# Nanobody variants against a Campylobacter DUF4878 protein

The surface covered by this nanobody spans helices and neighbouring strands of its target, a DUF4878 domain-containing protein from an unclassified Campylobacter. In the starting model, CDR3 reaches between the helices and strands, while CDR2 rests on the helical side. All structures and binding outcomes described here come from computation, not measurement.

Target sequence: MKKVFLSAIAMVFLAGCGQSPEEVVKSYVDSVGCKGDIEKGASLVYLSESQMKDEATKRKVESKLDSMSGTTTRDAMRRGGCKTIEITDKNIGKDAGRMKVKITFGDGTTEELDARVRKNHQGDWKVVWR

Starting nanobody: DVQLVESGGGLVQPGGSLRLSCAASGFTFSLNAMGWFRQAPGKEREFIGAIGTSDGYTFYAVSEWGRFTISRDNSKNTLYLQMNSLRPEDTAVYYCAATSSLFGFIFINFQYWGQGTLVTVSS

Predicted complex (target, then binder):
């Protein structure tokens, strides 16, 4: 049973390893901004090859996300929850890109943000922090 | 033109206190979330905390909880950071930042940044 799910997850993760930069950004906004899924969100942050091996760096990323996510999830709840997350503009090169993201909330209000992405050494698109 | 100008930095002894100010102009201050960051020499810029637009709720990095207080005065277009029980490791350049979207916090991608004010904690 778990083997079958892991095989399906591995096929999804292989398709997810080919995840478009748009899908990565939407997943990051949803996990960190809307739901407070810090572990999922942290997995989507760009790290260099050496940083990926450093457990202290991973904990620092999670701590920063946790401290910021509380604000956004509280705001989203006050506005009726996240309803849609849309990419409204993009400029994506071979290994890096920028996007504009629009969030629509349950009360009909919106937020617009700028996102940056970069492809890591494994070929996976990740969200770049400034 | 948007401007954020930090002030109030300086030399302070360990255990001391400082209040930093960030004067804002060129945008509707009350419609922007505000945040404080710092950068010690040779280190990455570090999030300290943020304050929301309308109800003034605050949120702090876990490591800074209890010693720092963020407040804002919308009538003066000014953001404040009260720092108490200062330690040598608090030595850094302190930056204020603004964003029209609270969700900008999750990218650490504030739209506007100040030039910074230096705080040195040394005996």
């Amino acid at each position: 049973m778990k083997k079958v799910f892991l095989s399906a997850i591995a096929m999804v993760f292989l398709a997810g390893c080919g995840q478009s930069p748009e899908e990565v950004v939407k997943s990051y906004v949803d996990s960190v901004g809307c739901k407070g899924d810090i572990e999922k969100g942290a997995s989507l942050v760009y790290l260099s090859e050496s940083q990926m091996k450093d457990e202290a760096t991973k904990r620092k990323v999670e701590s920063k996300l946790d401290s910021m996510s509380g604000t956004t999830t509280r705001d989203a709840m006050r506005r009726g929850g996240c309803k849609t997350i849309e990419i409204t503009d993009k400029n994506i090169g071979k290994d890096a890109g920028r996007m504009k993201v629009k969030i629509t909330f349950g009360d009909g209000t919106t937020e617009e943000l700028d996102a940056r992405v970069r492809k890591n050494h494994q070929g996976d698109w990740k969200v770049v922090w400034r | 033109d948007v401007q954020l100008v930090e002030s109030g930095g300086g030399l302070v002894q360990p255990g001391g206190s400082l209040r930093l100010s960030c004067a804002a102009s060129g945008f509707t201050f009350s419609l922007n979330a505000m945040g404080w960051f710092r950068q010690a020499p040779g280190k990455e810029r570090e999030f300290i905390g943020a304050i929301g637009t309308s109800d003034g709720y605050t949120f702090y990095a876990v490591s800074e909880w209890g010693r720092f207080t963020i407040s804002r005065d919308n009538s003066k277009n000014t953001l404040y950071l009260q720092m108490n029980s200062l330690r040598p490791e608090d030595t850094a350049v302190y930056y204020c930042a603004a964003t029209s979207s609270l969700f900008g916090f999750i990218f650490i991608n504030f739209q506007y940044w100040g030039q910074g004010t230096l705080v040195t904690v040394s005996s």

Residues are numbered sequentially along each chain, not by an antibody scheme. Each design is built from and compared with the working design, the best so far, which is initially the starting nanobody.

## 1. S54Y+F59L

In CDR2, S54 grazes target R78, and F59 rests against target S67 and M68. The design scores level with the working design, and neither mutation is kept. Y54 only brushes target T71 and R78, while L59 meets target K64 and M68, suggesting an exchange of comparable contacts.

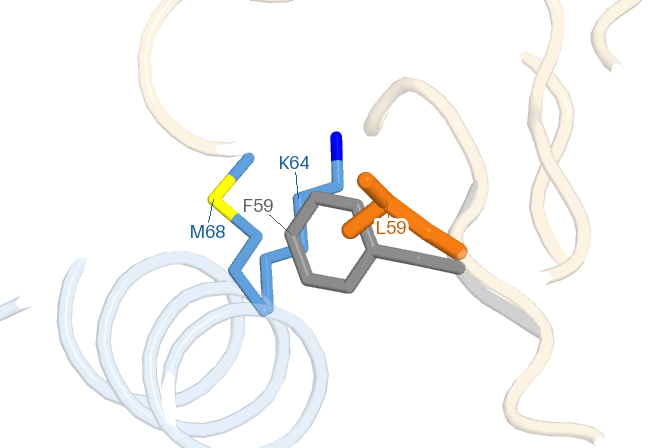
F59L is shown with the old side chain in gray, the new one in orange and target K64 and M68 in blue. Throughout, dashed lines are the polar contacts of just the one model drawn; a bond that most other predictions lack is treated as absent in the text.

## 2. F103G+N109S

F103 in CDR3 fills a pocket lined by target G33, T72, A76, C82, I103, F105, E111 and L113. Binder N109 hydrogen-bonds to the backbone of target D114. This pair is predicted to bind worse and is dropped. The variant cannot be placed reliably; an emptied pocket is a plausible cause, though N109S may contribute.

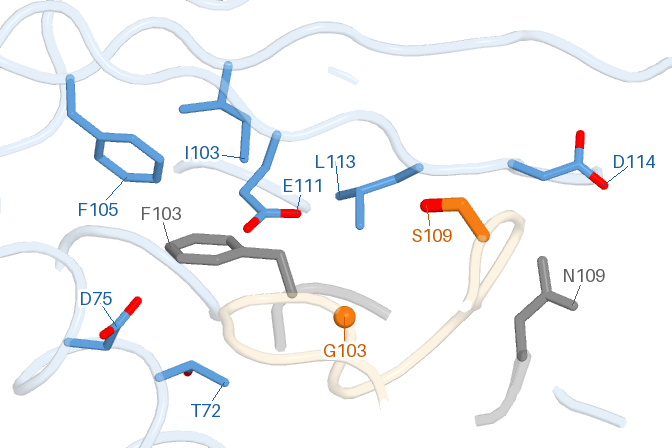
F103G+N109S is shown near target T72, I103, F105, L113 and D114.

## 3. L102S+F103G

Binder L102 lies against target T71 and D75, and its backbone bonds to target E111; its neighbour F103 occupies the pocket. Replacing both is expected to hurt, so the working design stands. The new binding mode is uncertain, but losing adjacent nonpolar side chains probably reduces the buried surface.

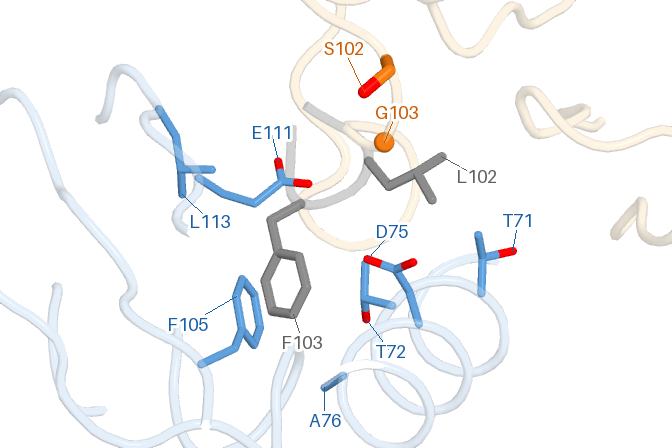
L102S+F103G is overlaid on the earlier pose beside target T71, T72, D75 and E111.

## 4. F107Y+N109F

Binder F107 sits among target Y28, V29, L113, A115 and V127, while binder N109 bonds to the target backbone at D114. The variant scores below the working design and is discarded. No dependable complex emerges. A hydroxyl may suit this nonpolar patch poorly, and phenylalanine cannot hydrogen-bond as asparagine does.

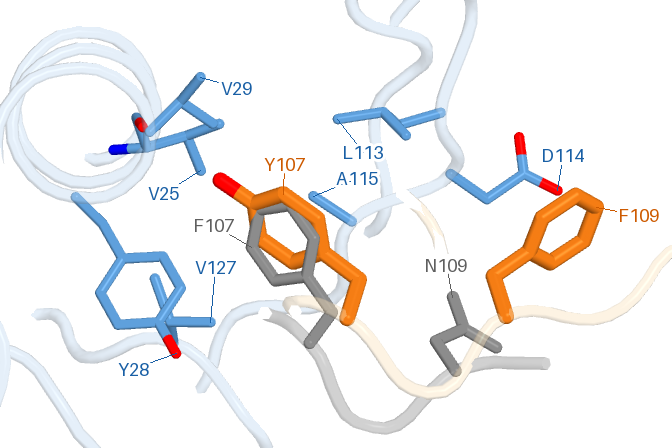
F107Y+N109F appears with target Y28, V29, L113, D114 and V127.

## 5. F103N+I106V

Near the pocket-filling F103, binder I106 contacts target Y28, V29, V32, G33 and T72, with a backbone hydrogen bond to Y28. Predicted binding is worse, and both mutations are dropped. The new contacts are unresolved. A polar amide in the pocket, a shorter side chain at 106, or both could be responsible.

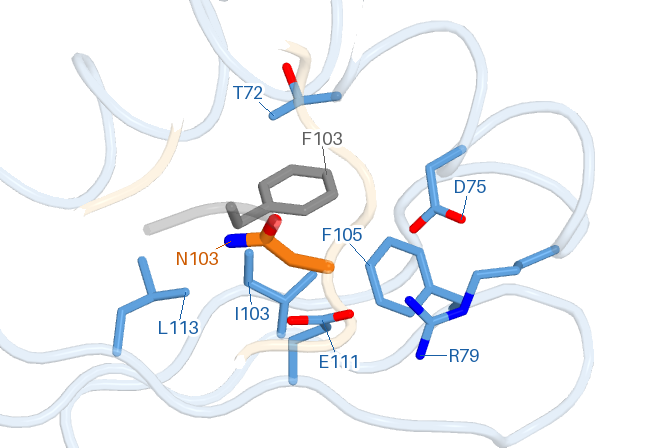
F103N is overlaid on the earlier pose among target T72, I103, F105 and L113.

## 6. Y57S

Y57 in CDR2 makes only glancing contact with target T71 and R74. Serine leaves predicted binding about the same and is not adopted. S57 still skims target R74, so the ring appears to contribute little in this background.

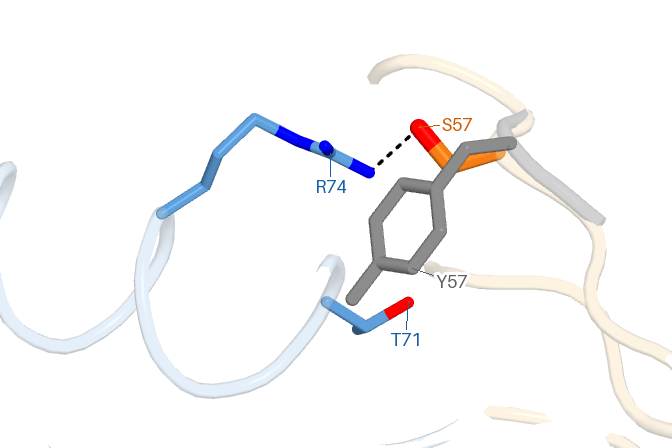
Y57S is shown beside target T71 and R74, with the old binder overlaid on the new pose.

## 7. Y57H+S101M

Binder Y57 lightly meets target T71 and R74, and S101 in CDR3 hydrogen-bonds to target E111. Together the mutations are expected to hurt, and neither is retained. Although the variant's placement is uncertain, losing the serine hydroxyl is one possible cause; an effect of histidine cannot be excluded.

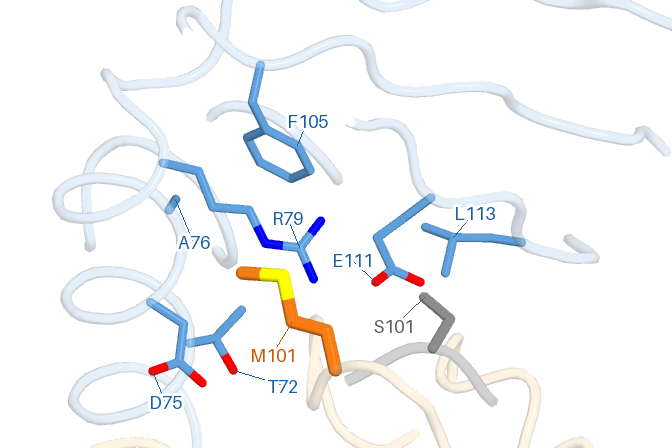
S101M appears with target D75, A76, R79 and E111.

## 8. F105G

Binder F105, in CDR3, leans on target T71. With glycine there, the design is predicted to bind worse and is set aside. It has no reliably modelled orientation. Glycine removes the side-chain contact and may also make the loop too flexible.

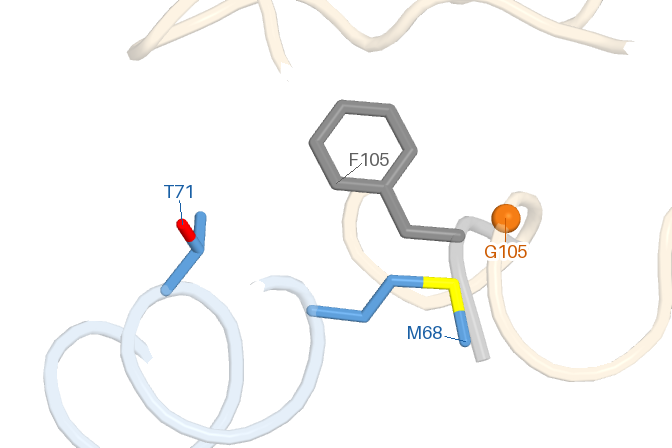
F105G is shown next to target M68 and T71.

## 9. F103G+I108V

Binder F103 occupies the pocket, and binder I108 lies against target M68 and W129. This combination scores below the working design, which stays unchanged. Its contacts cannot be assigned with confidence. Every design replacing F103 fares worse, pointing to the pocket, although each also carries another mutation.

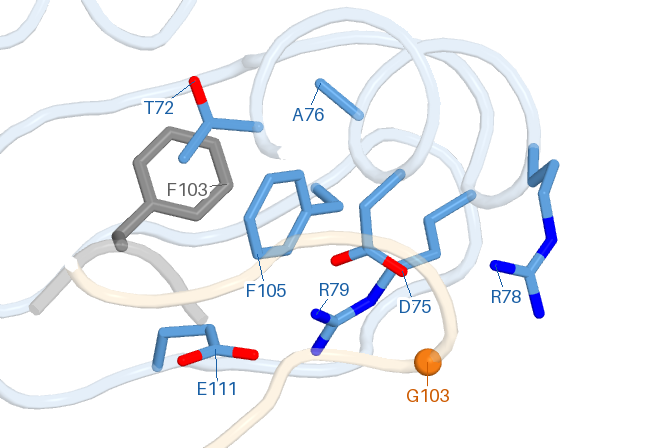
F103G is overlaid on the earlier pose near target T72, A76, F105 and E111.

## 10. I108P+N109D

Binder I108 touches target M68 and W129, and binder N109 bonds to the backbone of target D114. The pair is expected to make little difference and is not carried forward. P108 preserves those contacts, whereas D109 loses the hydrogen bond and just reaches target R130. That bond seems dispensable, at least alongside proline.

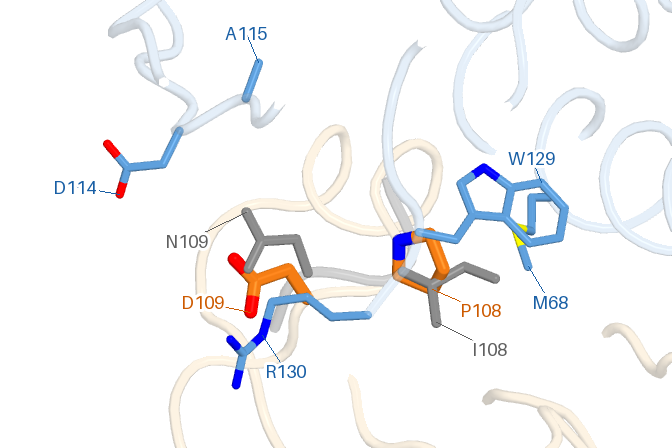
I108P+N109D appears with target M68, D114, W129 and R130.

## 11. L102I+F107N

Binder L102 contacts target T71, D75 and E111, while binder F107 covers the patch around target Y28, L113 and V127. The design is predicted to bind worse and is rejected. Its geometry remains unsettled. Asparagine probably covers the nonpolar patch poorly, and isoleucine's branching near the backbone may also disturb the loop.

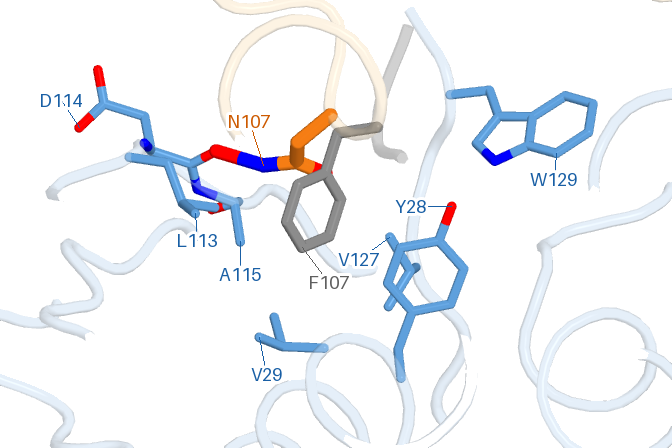
F107N is shown among target Y28, V29, L113, A115 and V127.

## 12. I106L+I108P

Binder I106 nestles against target Y28, V29, V32, G33 and T72, and binder I108 against target M68 and W129. The variant scores above the working design and replaces it.

L106 keeps those contacts and the backbone bond to target Y28, adding another to target W129. P108 touches target W129 and R130. Elsewhere, binder Y57 settles against target R74, and binder V62 against target S63. The pair may seat the loop more favorably. Proline brought no gain in design 10, but neither mutation is tested alone.

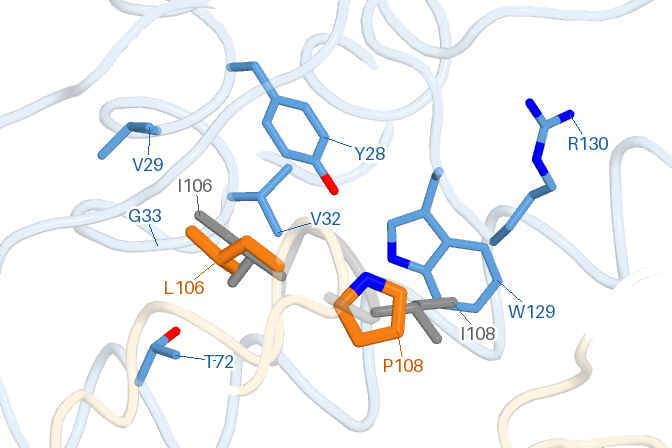
I106L+I108P appears with target Y28, V29, V32, W129 and R130.

## 13. F105L

In the new working design, binder F105 contacts target M68 and T71. The leucine variant is predicted to bind far better, and the mutation is kept.

L105 still touches target T71, and its backbone hydrogen-bonds to target W129. Binder Y57 gains contact with target S67 and G70, and the backbone of binder T58 bonds to S67. The salt bridge from binder D55 to target R78 disappears, as do contacts from binder F59 and V62 to target T71 and S63, respectively. Given the result with glycine, this position appears to suit a medium-sized nonpolar side chain, which may preserve packing while letting the loops settle.

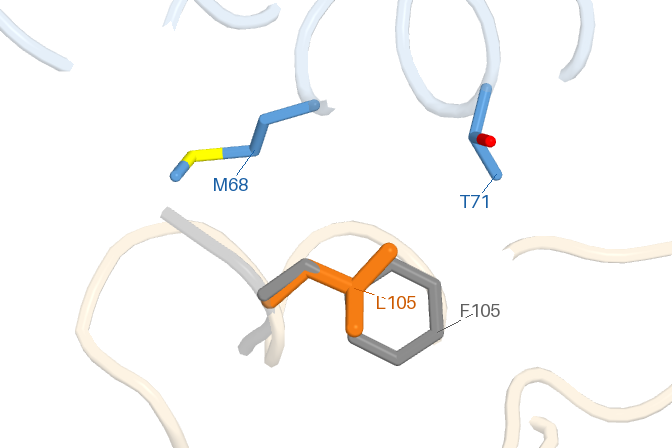
F105L is shown beside target M68 and T71.

## 14. T58V+G104E

Binder T58 bonds through its backbone to target S67, and G104 in CDR3 passes close to target E111 and L113. These mutations are expected to hurt considerably, and both are dropped.

The nanobody shifts, and V58 has no stable target contact. E104 touches target L113 and bonds to the backbone of target D114. Binder E44 and D55 form salt bridges with target K64 and R78, respectively, but binder Y57 leaves target S67 and G70, and binder F47 moves from target W129 to T71. Glutamate may force this rearrangement by crowding the strand, though its effect is not separated from that of T58V.

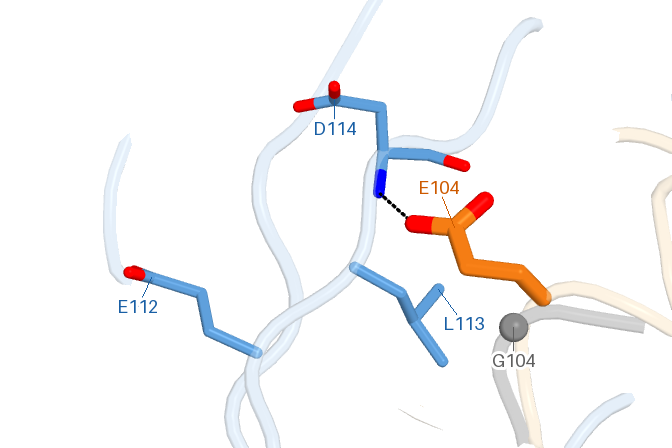
G104E appears next to target E112, L113 and D114.

## 15. S101K+P108E

Binder S101 now rests against target E111, and binder P108 against target W129. The design scores far above the working design, and both mutations are kept.

E108 retains the W129 contact and forms a salt bridge with target K64. K101 lies against target E111 without a modelled salt bridge. In the framework, V62 gains contact with target V61 and W129, and the E64 backbone bonds to target K60. Binder F47 and F59 leave W129, and binder F103 loses its packing against E111. Better charge complementarity is a likely explanation, with each mutation's share unknown.

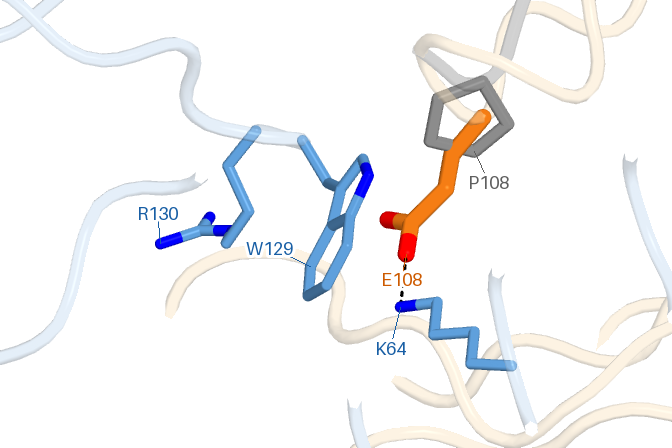
P108E is shown with target K64, W129 and R130.

## The resulting design and the target's preferences

Design 15 is the best overall and is predicted to bind far better than the start, from which it differs by S101K+F105L+I106L+I108E.

Final nanobody: DVQLVESGGGLVQPGGSLRLSCAASGFTFSLNAMGWFRQAPGKEREFIGAIGTSDGYTFYAVSEWGRFTISRDNSKNTLYLQMNSLRPEDTAVYYCAATSKLFGLLFENFQYWGQGTLVTVSS

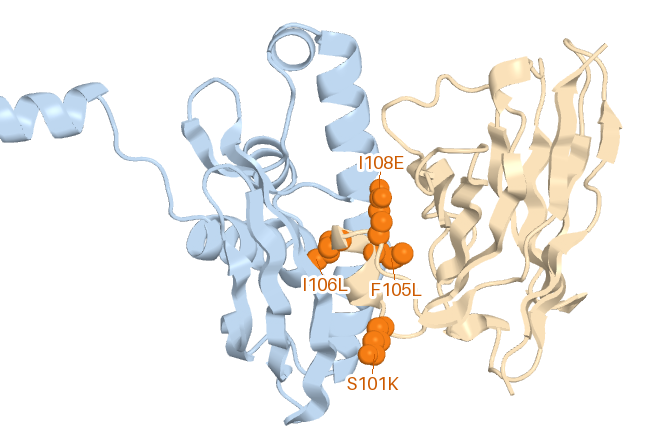
The final complex is shown with the target in pale blue, the binder in pale orange and side chains that differ from the start as orange spheres.

The predictions favor a nonpolar CDR3 core: L102 against the target helix, F103 in the pocket, L106 beside target Y28 and V32, and F107 over target L113 and V127. Backbone hydrogen bonds to target Y28, E111 and W129 accompany this packing. At binder position 105, leucine is preferred to phenylalanine, and phenylalanine to glycine.

On the flanks, the predictions favor K101 and E108 together, facing the oppositely charged target E111 and K64. CDR2 positions 54, 57 and 59 appear more tolerant, at least in the starting background. Changes to avoid, judged mostly from paired mutations, are small or polar replacements for F103, polar groups at 107, glycine at 105, and glutamate at 104 combined with valine at 58.